The surface this binder covers on the Serratia type IV secretion protein Rhs is mostly helical. It combines tyrosines and isoleucines with a pair of histidines, while nearby loops contribute a lysine and a tryptophan.

Target sequence: MVTPKGKSRKLSTGEITLSRYIYKNSIDYSRVMVHNGSYFPFGLQNEDTAVTPNGEIYFMPKRFKEDFSIANANDQHWFIHEMAHVW

The starting design, a 71-residue minibinder: SDREQFRLALAAFRGEPTERTSRAFLAFIRRLGERGSDSARDLVTRSLAHPEEITAADERRLYEIYAEVMQ

Every structure and outcome here reflects a computed view of the interface, not a laboratory measurement. Each mutant is compared with the parent sequence, meaning the best design so far, and substitutions are always in the binder.

Problem: Is tyrosine in place of Phe25 a help, a hindrance, or neither? This phenylalanine, in the binder's second helix, rests against target His77 and Ile80.

Solution: A large hindrance, by prediction. The mutant finds no reliable placement on the target. Tyrosine adds only a hydroxyl at the ring's tip, so the site may lack room for the extra length.

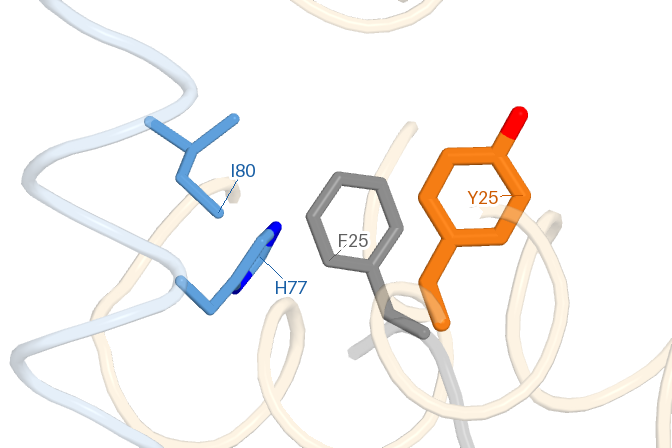
Tyrosine in place of Phe25, overlaid on the parent's pose near target His77 and Ile80, with the old side chain gray, the new one orange and target residues blue. Each close-up shows one of several predicted models, with close polar atoms joined by dashes; the discussion ignores those that don't recur across predictions.

Problem: Is binding preserved, improved, or reduced with histidine in place of Phe25, the same ring that meets target His77 and Ile80?

Solution: Predicted binding is preserved, and the parent sequence stays. His25 keeps target His77 but loses Ile80, while the backbone of binder Leu48 gains a hydrogen bond to target His81. A smaller polar ring seems acceptable, suggesting that tyrosine's trouble is shape more than polarity.

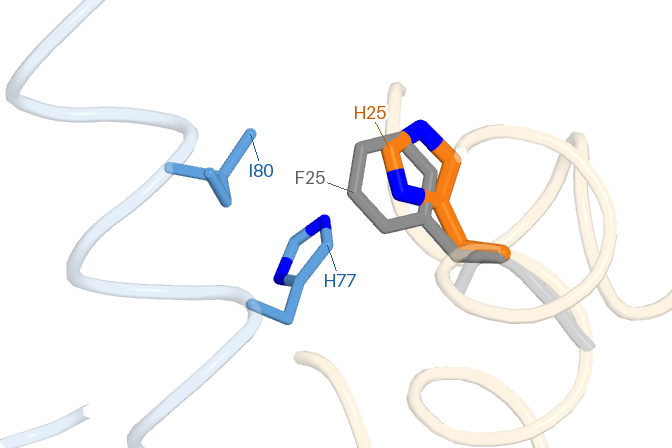
Histidine in place of Phe25, beside target His77 and Ile80.

Problem: Would you expect histidine in place of Pro17, leucine in place of Phe25 and alanine in place of Thr45 to loosen the binder's hold? Pro17, in a loop, touches target His77; Phe25 meets target His77 and Ile80; and Thr45, in the third helix, lies against target Tyr23 and Trp87.

Solution: No, the predicted hold tightens, and all three substitutions carry forward. His17 hydrogen-bonds to target His77 and reaches Trp78, Leu25 touches only target His77, and Ala45 keeps both of threonine's partners. Binder Leu48 gains a backbone hydrogen bond to target His81, and target Tyr21 gains contact with binder Ile29 but loses its backbone bond to binder Gly33. Small, helix-friendly alanine may fit better against two aromatic rings, but no single substitution can take the credit.

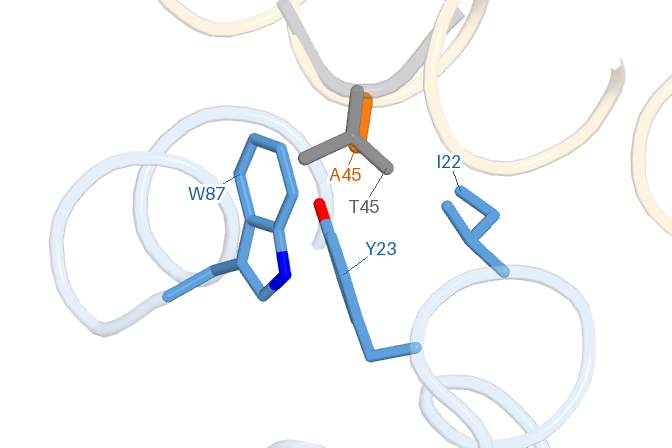
Alanine in place of Thr45, near target Ile22, Tyr23 and Trp87.

Problem: A quick check on leucine in place of Asp2: gain, loss, or wash? This first-helix aspartate has no steady contact with the target.

Solution: A wash in the prediction, so it is not kept. Leucine makes no steady contact either, which probably explains why removing the charge matters little.

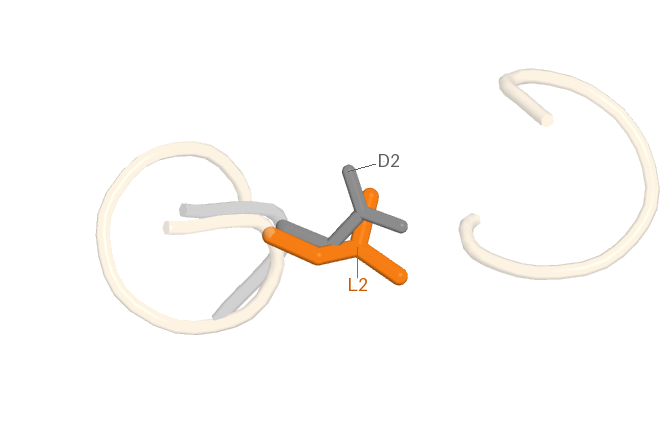
Leucine in place of Asp2, with no target residue close enough to draw.

Problem: What is the verdict on alanine in place of Ser22? In the parent sequence, this second-helix serine sits against target Ala73 and His77 and hydrogen-bonds to the latter.

Solution: Strongly detrimental to predicted binding. No convincing bound arrangement emerges. Alanine lacks only the hydroxyl, so that small polar group seems to matter in this parent, though its particular hydrogen bond need not be the reason.

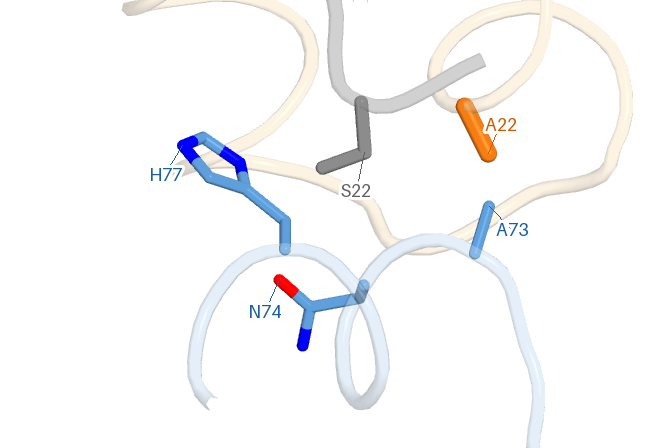
Alanine in place of Ser22, overlaid on the parent's pose near target Ala73, Asn74 and His77.

Problem: Is isoleucine in place of Phe13 likely to hurt the interaction? The phenylalanine sits in the first helix, without lasting target contact.

Solution: No, it is predicted to help, and Ile13 joins the parent sequence. It has no steady target contact either. Elsewhere, binder His17 gains a backbone hydrogen bond to target Asn74, and binder Leu48 loses its bond to target His81. The contacts do not clearly explain the gain; the neighboring loop may settle differently.

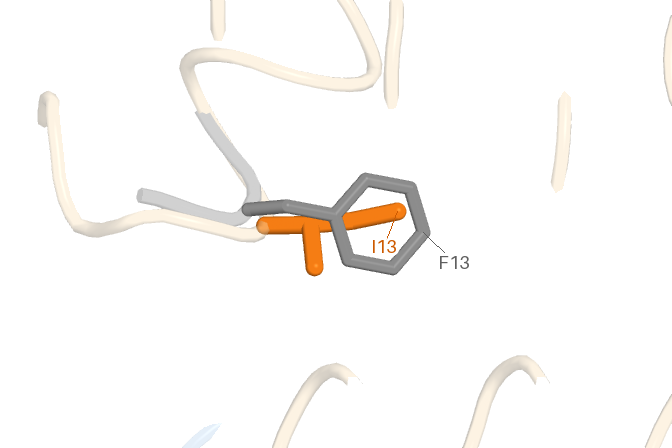
Isoleucine in place of Phe13, with no target residue near enough to show.

Problem: Does threonine in place of Ser37 help, hinder, or do neither? This loop serine does not steadily touch the target.

Solution: Neither, as modelled, and serine stays. Threonine also remains off the interface, so its extra methyl group probably has little to act on.

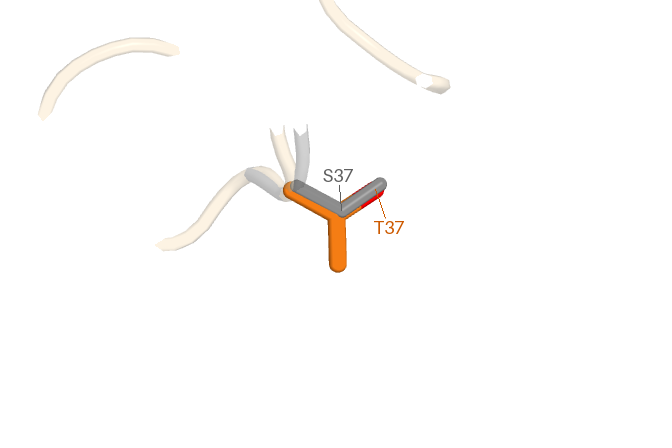
Threonine in place of Ser37, with no target residue in drawing range.

Problem: Is binding preserved, improved, or reduced with leucine in place of Ala12, serine in place of Arg23 and alanine in place of Gly33? Ala12, in the first helix, hydrogen-bonds through its backbone to target His77. In the second helix, Arg23 grazes target Ala73, and Gly33 makes backbone hydrogen bonds with target Tyr21 and Lys24.

Solution: Predicted binding is sharply reduced, and the mutant has no dependable docked position. Backbone bonds require a close approach, so added bulk at 12 or 33 could push the partners apart, but the three effects cannot be separated.

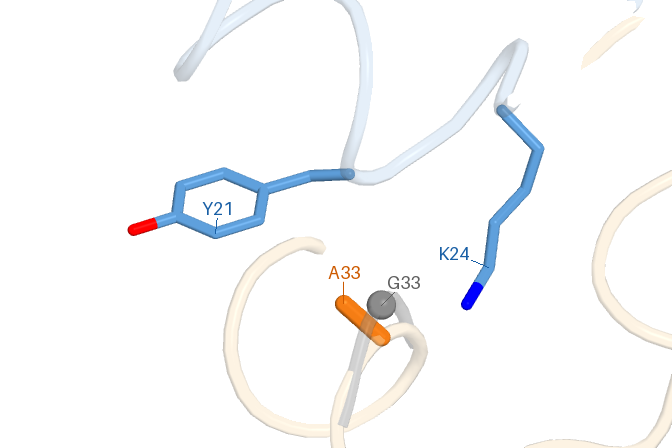
Alanine in place of Gly33, beside target Tyr21 and Lys24.

Problem: Would isoleucine in place of Arg30, valine in place of Gly33 and tryptophan in place of Arg41 loosen the hold? Second-helix Arg30 leans on target Tyr21, and Gly33 bonds to target Tyr21 and Lys24. Third-helix Arg41 touches target Ile22 and the similarly charged Lys24.

Solution: Yes, the predicted hold loosens greatly, leaving no trustworthy complex. Any relief of charge repulsion is apparently outweighed. Crowding at 33 is again plausible, though the bulky tryptophan or the loss of Arg30 could also be responsible.

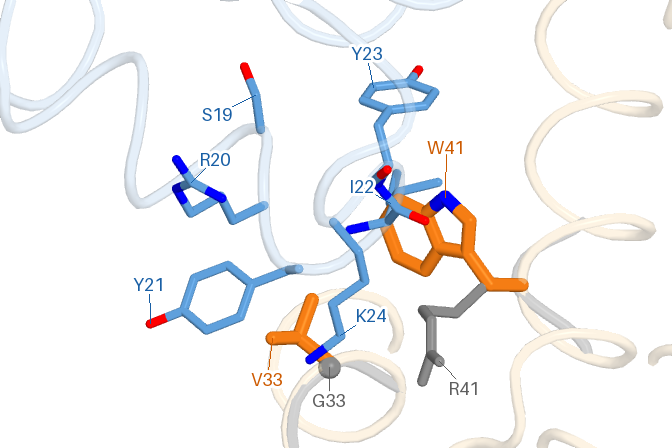
Tryptophan in place of Arg41 and valine in place of Gly33, overlaid on the parent's pose along target Ser19 through Lys24.

Problem: Gain, loss, or wash for glutamine in place of Ser22, tryptophan in place of Leu26 and arginine in place of Ile29? Along the second helix, Ser22 meets target Ala73 and His77, Leu26 meets target Ala73 and Gln76, and Ile29 meets target Ile22.

Solution: A heavy predicted loss. The mutant has no well-defined position on the target. Three larger side chains probably overfill this helix face, and one puts a charge against a hydrophobic spot, but none can be blamed individually.

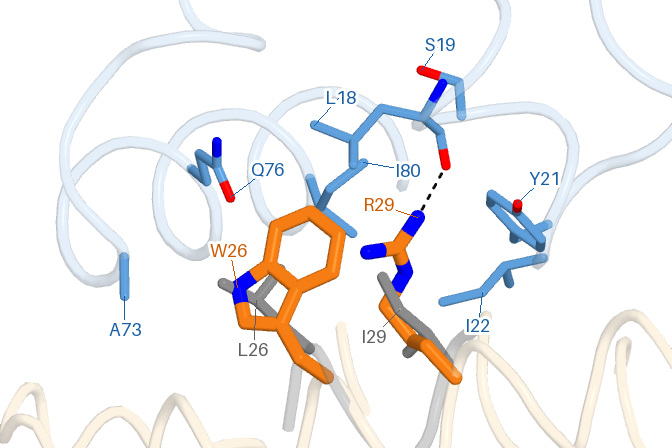
Arginine in place of Ile29 and tryptophan in place of Leu26, near target Tyr21, Ile22, Ala73 and Gln76.

Problem: Your verdict on arginine in place of Ala12, whose backbone hydrogen-bonds to target His77?

Solution: Highly detrimental, according to the prediction. Arg12 lies against target His77, but the backbone bond is gone. Binder His17 also loses its contacts with target His77 and Asn74, although binder Leu48 regains its bond to target His81. The long side chain seems to disrupt the loop's seating, consistent with the earlier mutant carrying leucine here.

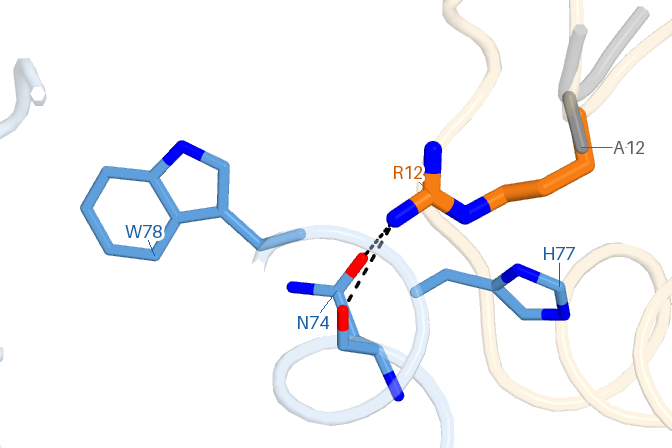
Arginine in place of Ala12, near target Asn74, His77 and Trp78.

Problem: Is phenylalanine in place of His17 likely to hurt? This loop histidine touches and hydrogen-bonds to target His77 and Trp78, and its backbone bonds to target Asn74.

Solution: No, the modelled interaction stays about the same, and the parent sequence stands. Phe17 keeps the backbone bond and contacts target His77, Trp78 and His81, while binder Ala49 reaches target Trp87. The side-chain hydrogen bonds appear dispensable, perhaps offset by broader packing.

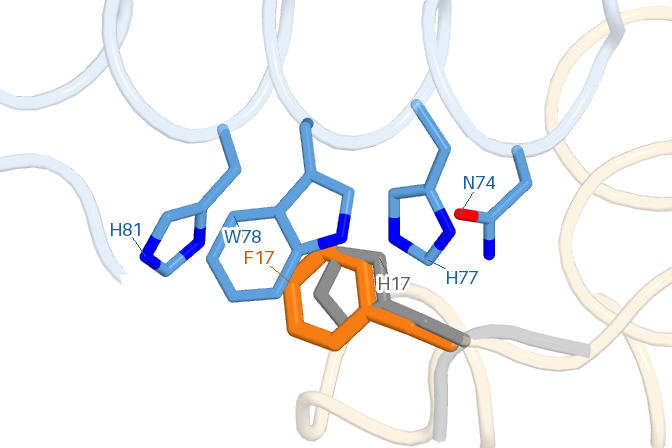
Phenylalanine in place of His17, among target Asn74, His77, Trp78 and His81.

Problem: Is threonine in place of Leu26 a help, a hindrance, or neither? The second-helix leucine rests on target Ala73 and Gln76.

Solution: Neither, the prediction says, so leucine remains. Thr26 only brushes target Ala73, Gln76, His77 and Ile80. Binder Ser22 gains a hydrogen bond to target Asn74 and binder Ala49 touches target Trp87, while binder Gly33 loses its bond to target Lys24. These shifts may roughly cancel.

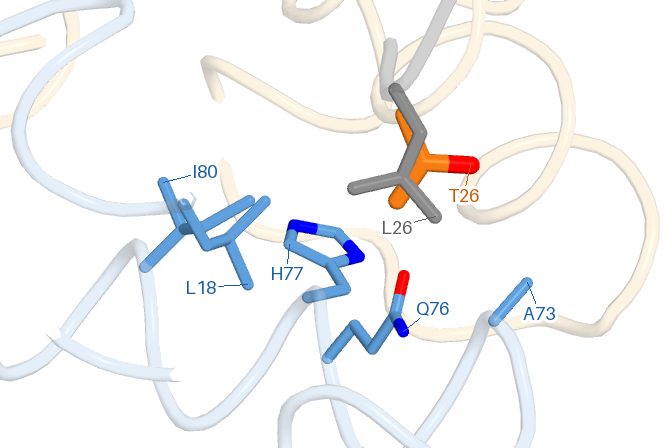
Threonine in place of Leu26, near target Ala73, Gln76, His77 and Ile80.

Problem: Does methionine in place of Ile29 preserve, improve, or reduce binding? This second-helix residue sits against target Ile22.

Solution: It preserves computed binding and is not adopted. Met29 spreads across target Leu18, Tyr21, Ile22 and Ile80. It suits this hydrophobic patch, but the cost of ordering a flexible side chain may offset its wider reach.

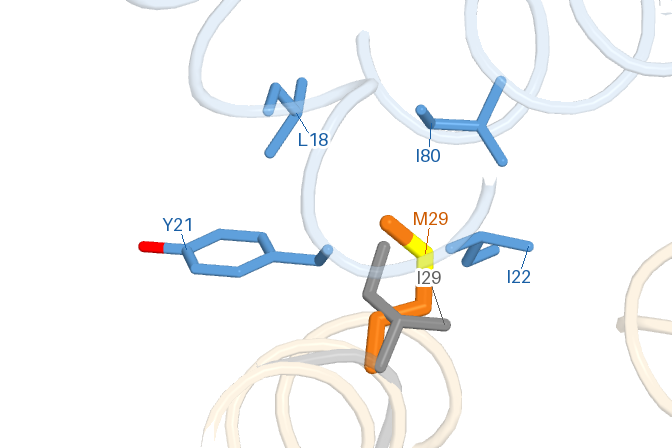
Methionine in place of Ile29, among target Leu18, Tyr21, Ile22 and Ile80.

Problem: Would you expect a looser hold with leucine in place of Asp2, proline in place of His17 and phenylalanine in place of Leu25? Asp2 is off the interface, His17 engages target Asn74, His77 and Trp78, and Leu25 touches target His77.

Solution: No, the hold is predicted to tighten, and this mutant becomes the parent sequence. Phe25 spans target His77 and Ile80 again, and Pro17 meets target Asn74 and His77. Binder Glu19 hydrogen-bonds to the backbone of target Ala73 and binder Leu48 bonds to target His81, while binder Ser22 lets go of target His77. Since Leu2 alone is neutral in an earlier parent, fuller packing at 25 or a stiffer loop at 17 is the likelier cause.

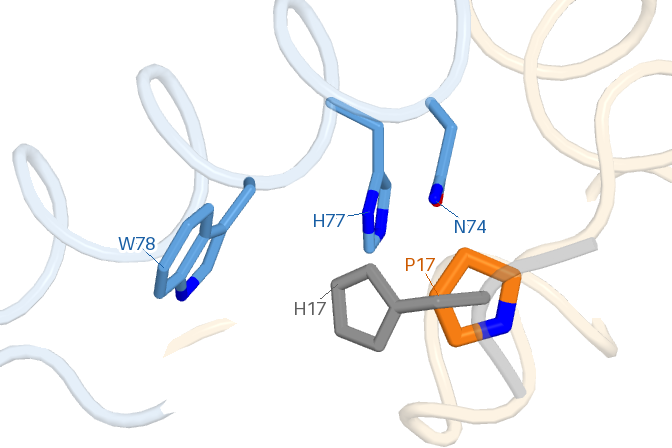
Proline in place of His17, near target Asn74, His77 and Trp78.

Problem: Is valine in place of Ile13 a gain, a loss, or a wash? This first-helix isoleucine now skims target His77.

Solution: A predicted wash, and isoleucine stays. Valine makes the same glancing contact, suggesting that either branched side chain serves.

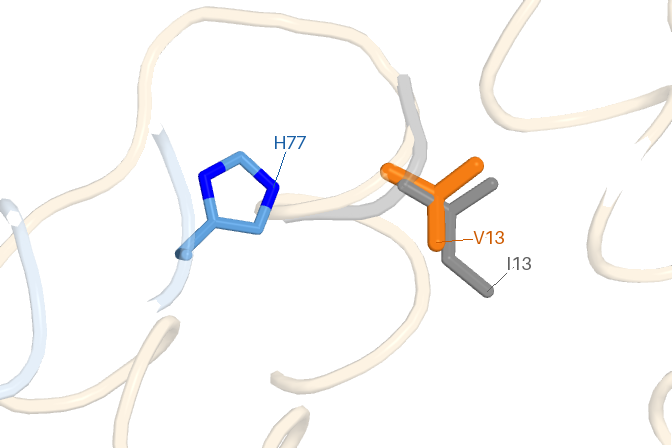
Valine in place of Ile13, beside target His77.

Problem: What is the verdict on serine in place of Phe25, aspartate in place of Ala45 and arginine in place of Ala49? Phe25 covers target His77 and Ile80. In the third helix, Ala45 meets target Tyr23 and Trp87, and Ala49 meets target Ala84.

Solution: Severely detrimental to predicted binding. Ser25 hydrogen-bonds to target His77 but loses Ile80, Asp45 loses target Trp87, and Arg49 bonds to the backbone of target Ala84. Binder Ala12 loses its bond to target His77, and binder Pro17 loses both its partners. The new polar bonds apparently cannot replace the lost packing, though each substitution's share is unknown.

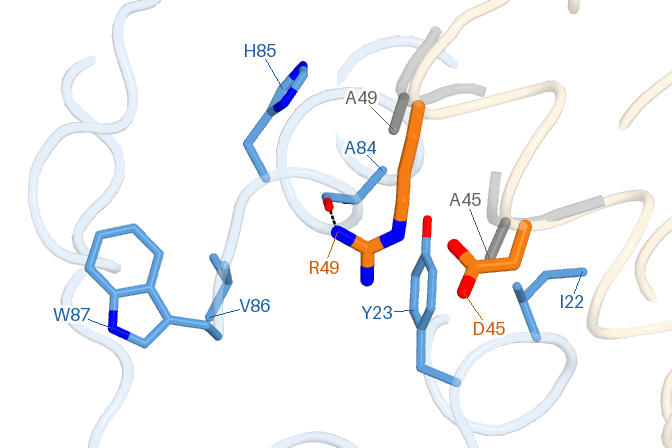
Aspartate in place of Ala45 and arginine in place of Ala49, near target Tyr23, Ala84 and Trp87.

The best design overall carries leucine in place of Asp2, isoleucine in place of Phe13 and alanine in place of Thr45: SLREQFRLALAAIRGEPTERTSRAFLAFIRRLGERGSDSARDLVARSLAHPEEITAADERRLYEIYAEVMQ

It ranks far above the start in predicted binding, with a confidently modelled interface.

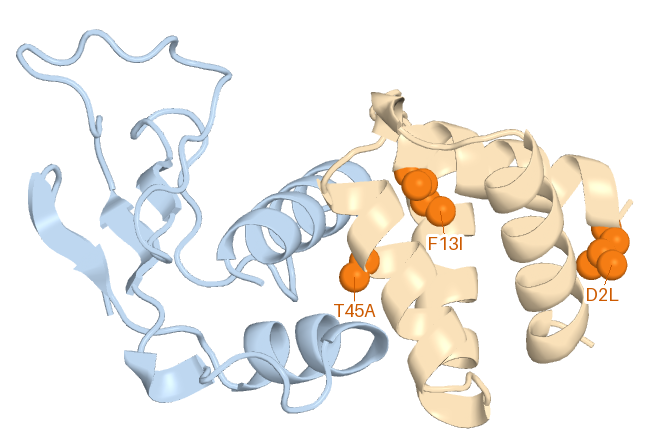
The final complex, with the target pale blue, the binder pale orange and side chains that differ from the start as orange spheres.

So what does this target want? Around target His77, the predictions favor a small binder residue at 12, proline at 17 paired with phenylalanine at 25, and serine at 22. Histidine is tolerated at 25, and a branched aliphatic residue at 13 is preferred to phenylalanine despite little direct contact. Against target Tyr21, Ile22 and Lys24, they favor a hydrophobic side chain at binder position 29 and probably glycine at 33, while nearby position 26 accepts leucine or threonine. Alanines at binder positions 45 and 49 appear to suit target Tyr23, Ala84 and Trp87.

The clearest substitutions to avoid in the binder are tyrosine at 25, alanine at 22 and arginine at 12. With less certainty, because the evidence comes from combined substitutions, the predictions also discourage extra bulk along the second helix's contact face and charges at 29, 45 or 49.